Side-chain replacements in a minibinder for a Streptomyces anti-sigma factor antagonist

The target is an anti-sigma factor antagonist from Streptomyces, possibly a single domain of it.

Target sequence: MVERTVDTAMHTYTVGDQFVLALRGELDLALALTLQPVMGEALPPRPGTVVVNLCQVSFMDCSGLALLCRLRERVNDRGGRLMLLSPRPVVRRLLRLAPLDERFVVIDRLLPARTLN

Starting binder sequence: SGLERKVYEKLVELQKKDVPKSRIAQKLLQMEDDEEAIRMAREEIEKTDDELAREALELVLEQIERDS

This is the structural model for those sequences.
């Protein structure tokens, strides 16, 4: 079931002012097609900082990267910014291959919740 | 770098043409054990009859060797 796949592959939570969209499993063409129509609905109207948590993503191909690019465009259109949480070095190798103008801000841990002071 | 761009563009091309080696090439790039990835890439290069797949695997191998 499409809903069952979305529930197991994606969940959301907040840390401070960061809206976290956590993905799980293999971010390939099949999952990208499943997630693309619903990821925008998961975003708040004015998301601020959106962090895509890739810590439980075991594999990502170019279709997965394209999904993340489209999500970034949607976040930017809502006035937010998108960052990727990926502490694993080998996942970062794929992210570095993207063209410079399409590269993501990658962090290895969530930002502290003290940006409002 | 020039190599990173070549790798990226070749993988996109391979995936658009729905070549089975596209997934293998991208998995090799994401292995934690670089020495095993290098060994497996060399085996796949020798086994493949598809020139596009061989070109992609050779670029992936070069990228892993540069990073390792």
């Amino acid at each position: 079931m499409v809903e069952r796949t979305v529930d197991t592959a994606m969940h959301t939570y907040t840390v401070g002012d960061q809206f976290v969209l956590a993905l799980r499993g293999e971010l390939d063409l099949a999952l990208a097609l499943t997630l693309q129509p619903v990821m925008g609905e998961a975003l708040p109207p004015r998301p601020g900082t959106v962090v895509v948590n890739l810590c439980q993503v075991s594999f990502m191909d170019c279709s997965g990267l394209a999904l993340l690019c489209r999500l970034r465009e949607r976040v930017n259109d809502r006035g937010g910014r998108l960052m990727l949480l990926s502490p694993r070095p080998v996942v970062r190798r794929l992210l570095r291959l993207a063209p410079l103008d399409e590269r993501f801000v990658v962090i290895d841990r969530l930002l502290p919740a003290r940006t409002l002071n | 770098s020039g190599l990173e761009r070549k790798v990226y563009e070749k993988l996109v091309e391979l995936q658009k043409k729905d070549v089975p080696k596209s997934r293998i090439a991208q998995k090799l790039l994401q292995m934690e054990d670089d020495e095993e990835a290098i060994r497996m890439a060399r085996e796949e290069i020798e086994k493949t009859d598809d020139e596009l797949a061989r070109e992609a695997l050779e670029l992936v191998l070069e990228q892993i060797e540069r990073d390792s």

All structures and binding outcomes here are computed predictions, and none has been measured experimentally.

The first candidate changes Arg23 to Ser in the binder's second helix. The arginine forms salt bridges with target Glu26 and Asp28 and rests against Phe59. The calculation disfavors the replacement and finds no reliable bound arrangement. Serine probably lacks both the charge and the reach to serve this acidic patch.

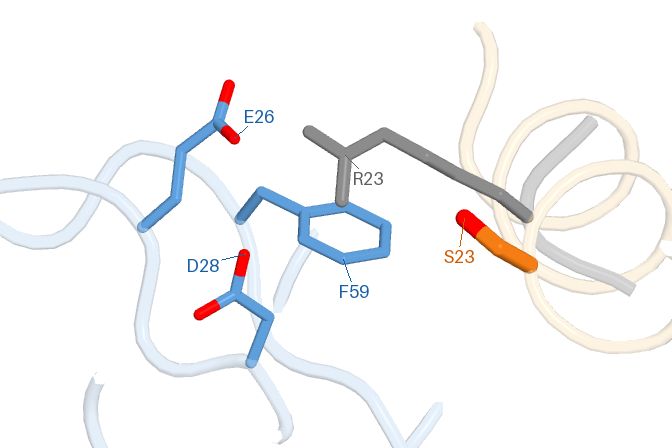
Arg23 to Ser, with the old side chain in gray, the new one in orange, and target Glu26, Asp28 and Phe59 in blue. These views use one predicted model apiece and draw its polar contacts as dashes; the description keeps to bonds found in a majority of the models.

Again from the starting design, Arg23 to Ala is paired with Asp67 to Ser. Arg23 faces the acidic patch, while Asp67, in helix 4, forms salt bridges with target Arg93 and Arg96. The pair is predicted to be strongly deleterious, and the binder's placement becomes uncertain. Removing charge pairs at two sites is a plausible cause.

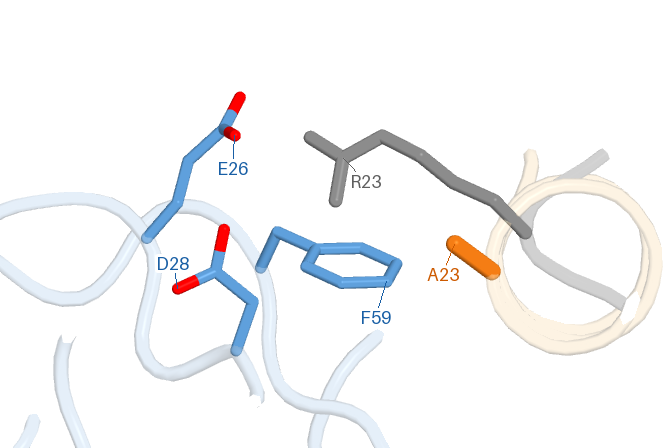
Arg23 to Ala, with target Glu26, Asp28 and Phe59.

Next come Leu11 to Trp and Glu32 to Ser. Leu11, in helix 1, only grazes target Cys62, and the loop residue Glu32 pairs with target Arg88 and touches Val90. Predicted affinity decreases, with no dependable model of the complex. Either tryptophan's bulk or the missing charge could be responsible.

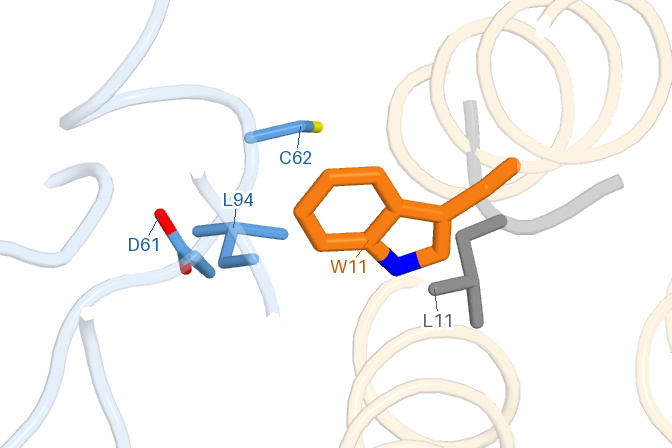
Leu11 to Trp, with target Asp61, Cys62 and Leu94.

Arg23 to Glu reverses the charge facing target Glu26 and Asp28. This is strongly disfavored by the calculation, and the docking is again uncertain. A larger penalty than with serine suggests repulsion on top of lost attraction.

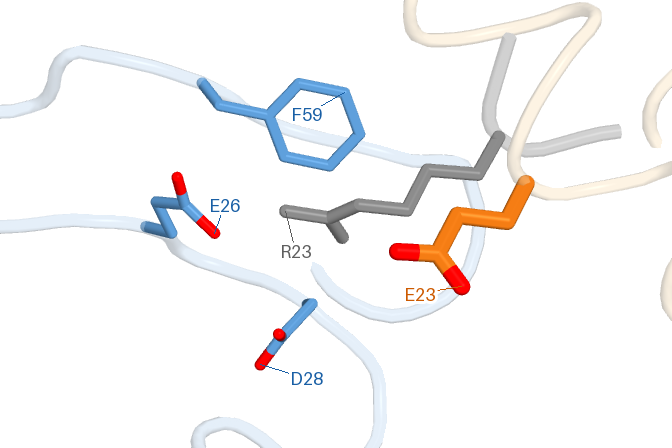
Arg23 to Glu, with target Glu26, Asp28 and Phe59.

Another candidate combines Glu4 to Lys in helix 1 with Gln30 to Met in helix 2. Glu4 pairs with target Arg103 and touches Leu97, while Gln30 lies against target Phe59 and hydrogen-bonds to the Met60 backbone. Predicted affinity falls sharply, and no trustworthy complex emerges. Lysine may repel the arginine, and methionine cannot reproduce glutamine's hydrogen bonding, but their effects cannot be separated.

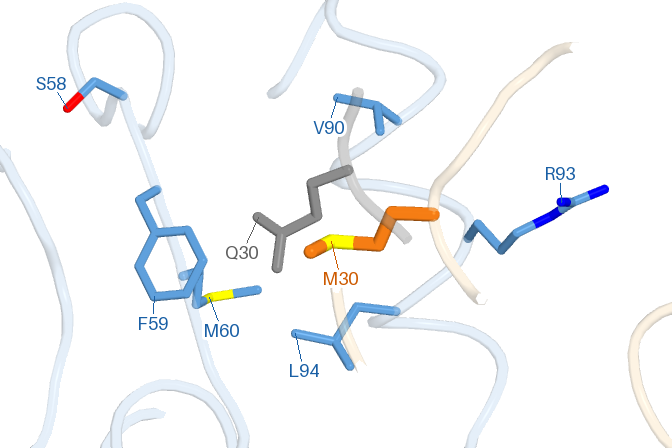
Gln30 to Met, with target Phe59, Met60 and Leu94.

Tyr8 to Ser is tried with Gln26 to Phe. Tyr8, in helix 1, contacts target Leu65, Leu97, Ala98 and Pro99. Gln26, in helix 2, touches target Phe59 and Asp61 and hydrogen-bonds to the Cys62 backbone. The modelled interaction gets much stronger, making this the best design so far and the base for further replacements.

Binder Phe26 lies against target Phe59, Asp61 and Cys62, while Ser8 hardly reaches target Leu97. Binder Leu29 and Gln30 both gain contact with target Leu94, although helix 1 gives up some contacts. The new ring may cover this partly nonpolar surface better, and the smaller residue at position 8 may let the helices settle. Neither replacement can be credited alone.

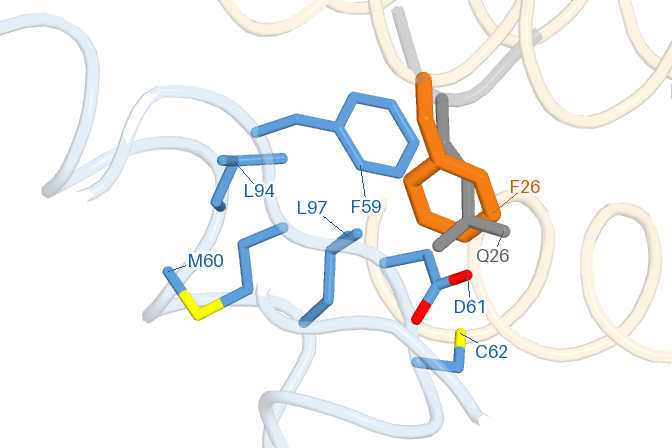
Gln26 to Phe, with target Phe59, Asp61, Cys62 and Leu94.

The following candidate changes Phe26 to Gln, removing the ring from target Phe59, Asp61 and Cys62, and Glu32 to Trp, where the loop touches target Val90. The calculation strongly disfavors it and cannot place the binder reliably. Lost aromatic packing, an oversized loop residue, or both could explain this.

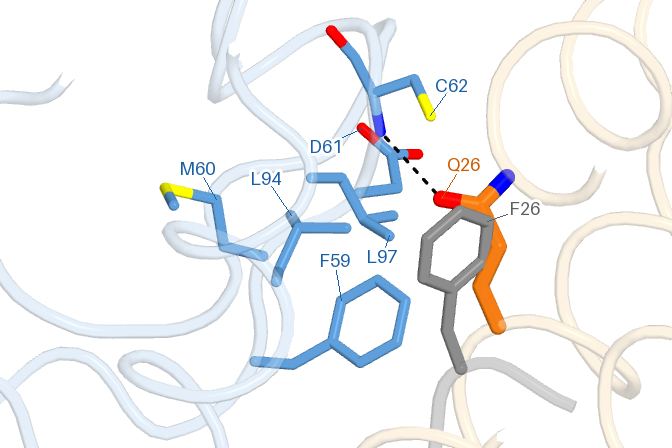
Phe26 to Gln, with target Phe59, Asp61 and Cys62.

Lys27 to Arg alters a helix 2 residue that leans on target Phe59. It is predicted to be neutral and is not kept. Arginine retains that contact and adds a salt bridge to target Glu26, but binder Leu29 loses target Leu94, perhaps offsetting the gain.

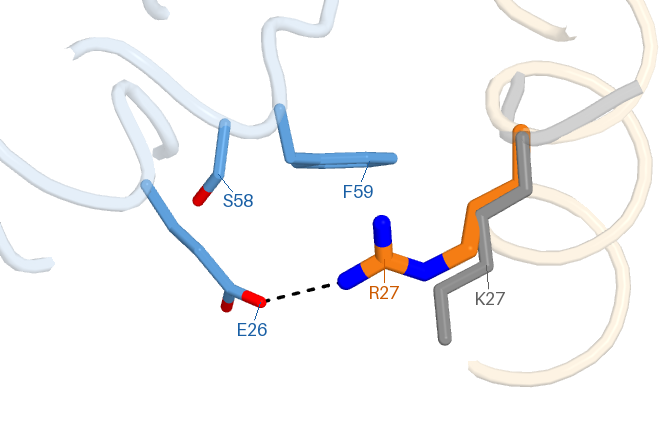
Lys27 to Arg, with target Glu26, Ser58 and Phe59.

Phe26 to Gln, at the patch around target Phe59, is now combined with Leu28 to Phe, at a helix 2 position that just brushes target Arg93. The modelled interaction gets much weaker. Gln26 keeps target Phe59 and Asp61 but not Cys62, binder Leu29 loses target Leu94, and Phe28 remains peripheral. Both candidates that remove Phe26 fare badly, which suggests the ring matters, though each carries another replacement.

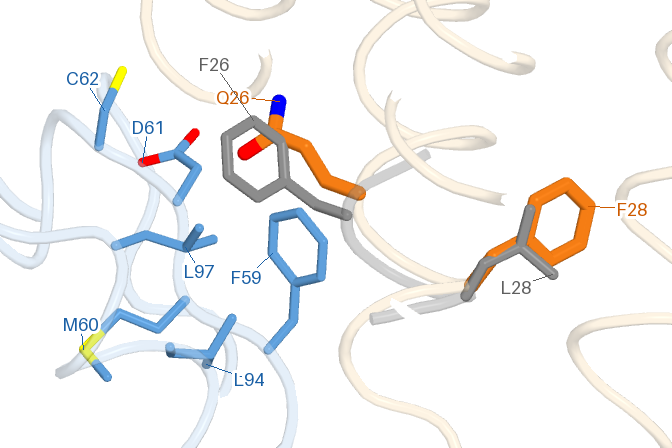
Phe26 to Gln and Leu28 to Phe, with target Phe59, Asp61, Cys62 and Leu94.

Leu29 to Ile comes with Asp67 to Tyr. Binder Leu29, in helix 2, touches target Arg93 and Leu94 and hydrogen-bonds to Arg93 through its backbone, while Asp67 pairs with target Arg93 and Arg96. Predicted affinity decreases. Isoleucine keeps the backbone bond but no longer packs against Arg93, and tyrosine merely rests on Arg96. The lost salt bridges are a likely contributor.

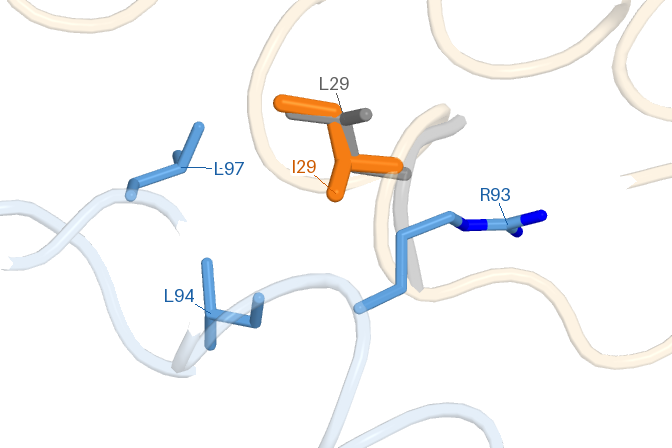
Leu29 to Ile, with target Arg93, Leu94 and Leu97.

Ser8 to Asp and Leu28 to Thr change residues with only glancing contacts, to target Leu97 and Arg93 respectively. Together they are predicted to be strongly deleterious. The binder shifts, with Asp8 forming a salt bridge to target Arg93 and Thr28 making no steady contact. Binder Leu29 loses its backbone bond to that arginine, and Val7 leaves target Leu97. The new charge pair may come at the expense of a better overall fit.

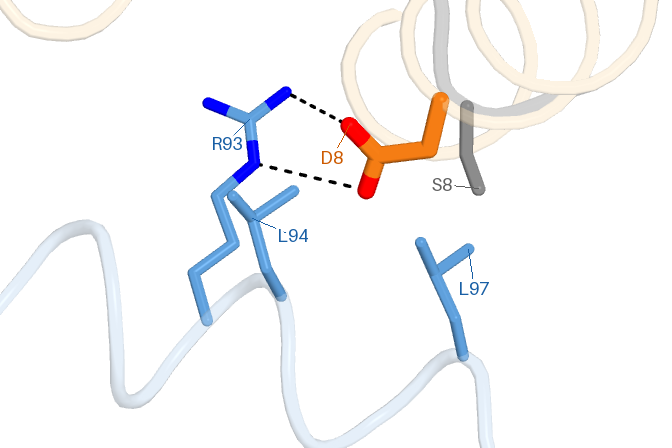
Ser8 to Asp, with the old binder laid onto the new pose beside target Arg93, Leu94 and Leu97.

Asp67 to Phe, on its own, replaces the acid that pairs with target Arg93 and Arg96. The calculation disfavors it. Like tyrosine, phenylalanine lies against Arg96 without either salt bridge, suggesting that ring packing is a poor substitute for negative charge here.

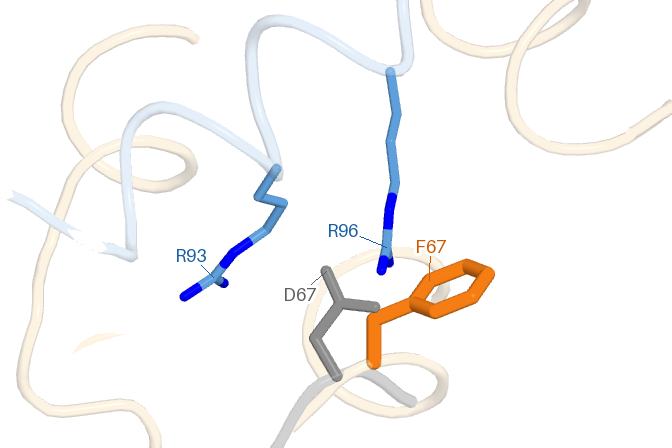
Asp67 to Phe, with target Arg93 and Arg96.

Gln15 to Tyr changes a helix 1 residue that hydrogen-bonds to target Asp61. Predicted affinity increases, and Tyr15 joins Ser8 and Phe26 in the best design so far. The tyrosine packs against target Asp61 and Cys62 and hydrogen-bonds to Ser63. Binder Phe26 also reaches target Leu94, though some packing elsewhere is lost. Tyrosine probably suits this spot because it adds a broad surface while keeping a polar tip.

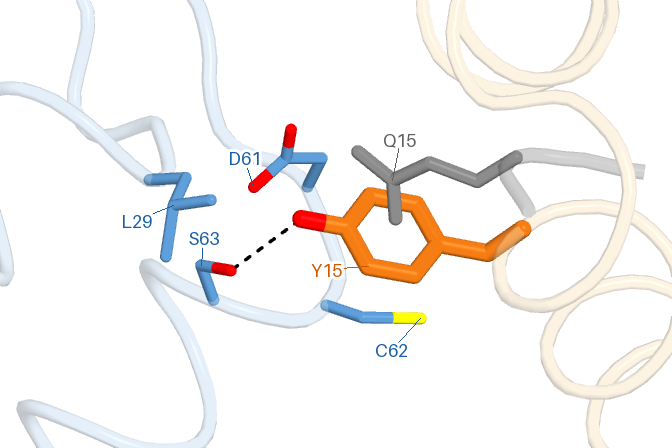
Gln15 to Tyr, with target Asp61, Cys62 and Ser63.

Asp34 to Lys, in helix 3, is then paired with Asp67 to Asn. Both aspartates form salt bridges with target Arg93, and Asp67 also with target Arg96. Predicted affinity drops steeply, leaving no reliable bound arrangement. The likely reason is that these arginines lose acidic partners and gain a positive neighbor.

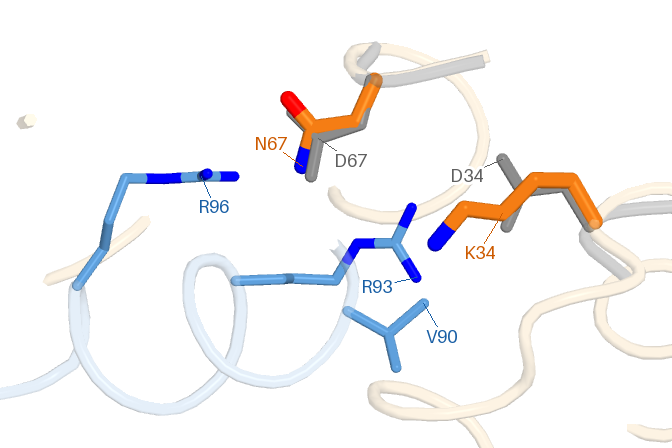
Asp34 to Lys and Asp67 to Asn, laid onto the earlier design's pose beside target Val90, Arg93 and Arg96.

Asp34 to Lys alone changes one partner of target Arg93 and leaves Asp67 intact. The modelled interaction gets weaker, though less so than with the pair. Lys34 sits close to the arginine, where like charges presumably repel, and several helix 1 contacts disappear. The milder penalty suggests that losing Asp67 adds a cost of its own.

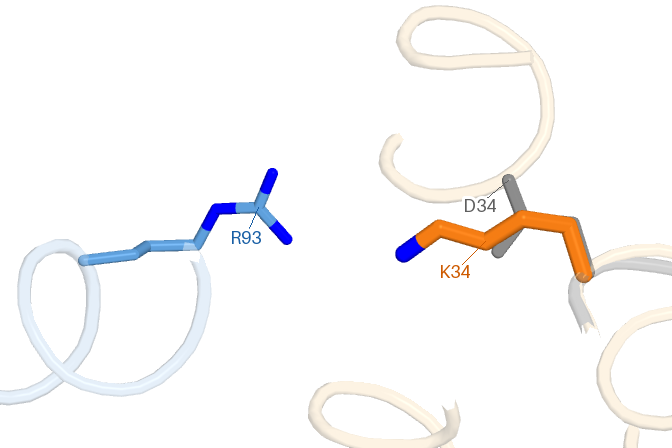
Asp34 to Lys, with the old binder laid onto the new pose beside target Arg93.

Lys27 to Arg is next combined with Gln63 to Tyr in helix 4. At this stage Lys27 only skims target Phe59, and Gln63 hardly meets target Arg96. The pair is favored by the calculation, and both replacements enter the best design so far. Arg27 pairs with target Glu26 and rests on Phe59. Tyr63 lies against target Arg93 and Leu97 and hydrogen-bonds to the Arg93 backbone, while the backbone of binder Met31 gains a bond to the same residue. The earlier neutral result for Arg27 points toward the tyrosine, but that candidate lacks Tyr15, so a joint effect remains possible.

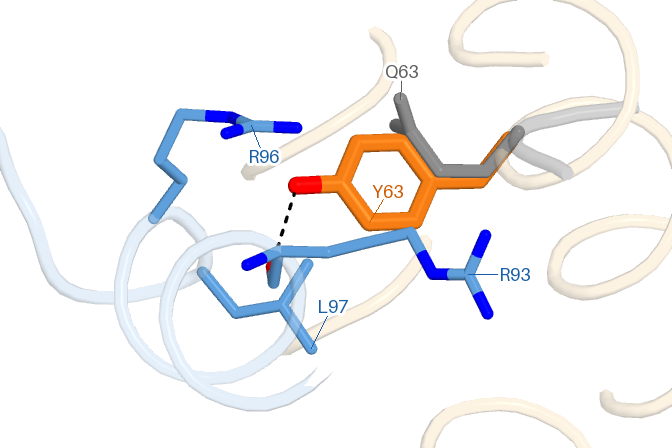
Gln63 to Tyr, with target Arg93, Arg96 and Leu97.

Leu3 to Ile alters a helix 1 position with no lasting target contact. It is predicted to be neutral and is not carried forward. Isoleucine also stays off the target, which probably explains the result, even though neighboring Glu4 gains a salt bridge to target Arg96.

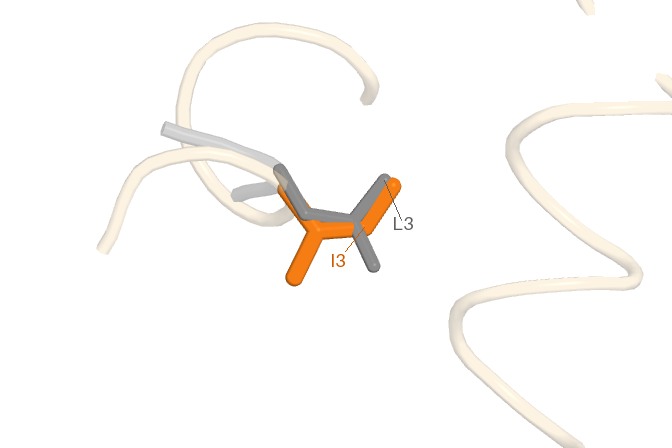
Leu3 to Ile, with no target residue close enough to draw.

Tyr15 to Arg is tried with Arg23 to Met. Tyr15 contacts target Asp61, Cys62 and Ser63, while Arg23 pairs with target Glu26 and touches Phe59. The calculation strongly disfavors the combination. Arg15 keeps only target Cys62, and Met23 touches target Phe59 and Asp61 without a salt bridge. The lost ring, hydrogen bond and charge pair may all contribute.

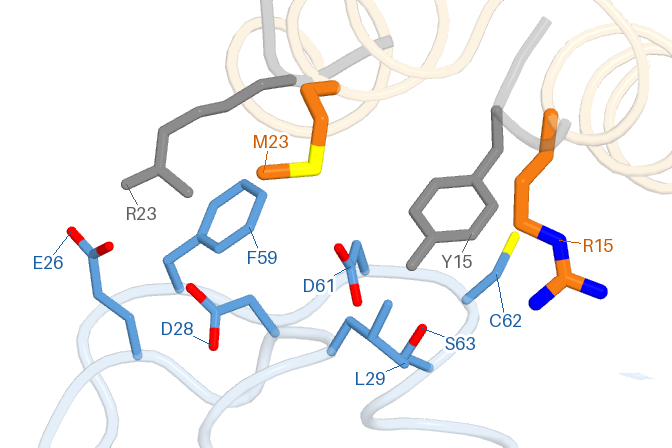
Tyr15 to Arg and Arg23 to Met, with target Glu26, Phe59, Asp61, Cys62 and Ser63.

The best design overall carries Tyr8 to Ser, Gln15 to Tyr, Gln26 to Phe, Lys27 to Arg and Gln63 to Tyr. The calculation strongly favors it over the start and models its interface with confidence.

Final binder sequence: SGLERKVSEKLVELYKKDVPKSRIAFRLLQMEDDEEAIRMAREEIEKTDDELAREALELVLEYIERDS

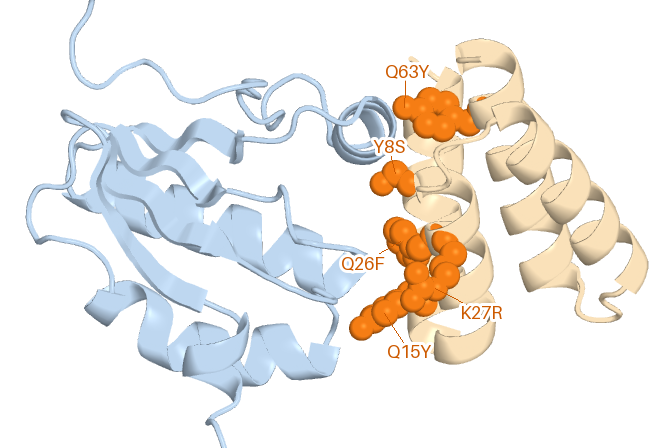
The whole final complex, with the target in pale blue, the binder in pale orange, and side chains that differ from the start as orange spheres.

Against this target, the predictions favor aromatic packing flanked by matched charges. Binder Phe26, introduced together with the small Ser8, covers target Phe59, Asp61, Cys62 and Leu94. Tyrosines at binder positions 15 and 63 combine packing with hydrogen bonds, to target Ser63 and the Arg93 backbone respectively. Binder position 23 is best served by arginine facing target Glu26, with Arg27 alongside, while positions 34 and 67 favor aspartate near target Arg93. Binder Glu4, Gln30 and Glu32 also make polar contacts, though their individual importance is not isolated.

The predictions argue against removing or reversing the matched charges, putting a ring at position 67, or giving up Phe26 or Tyr15 in the combinations tried. They also give no reason to pursue a new salt bridge that displaces existing packing and backbone hydrogen bonds.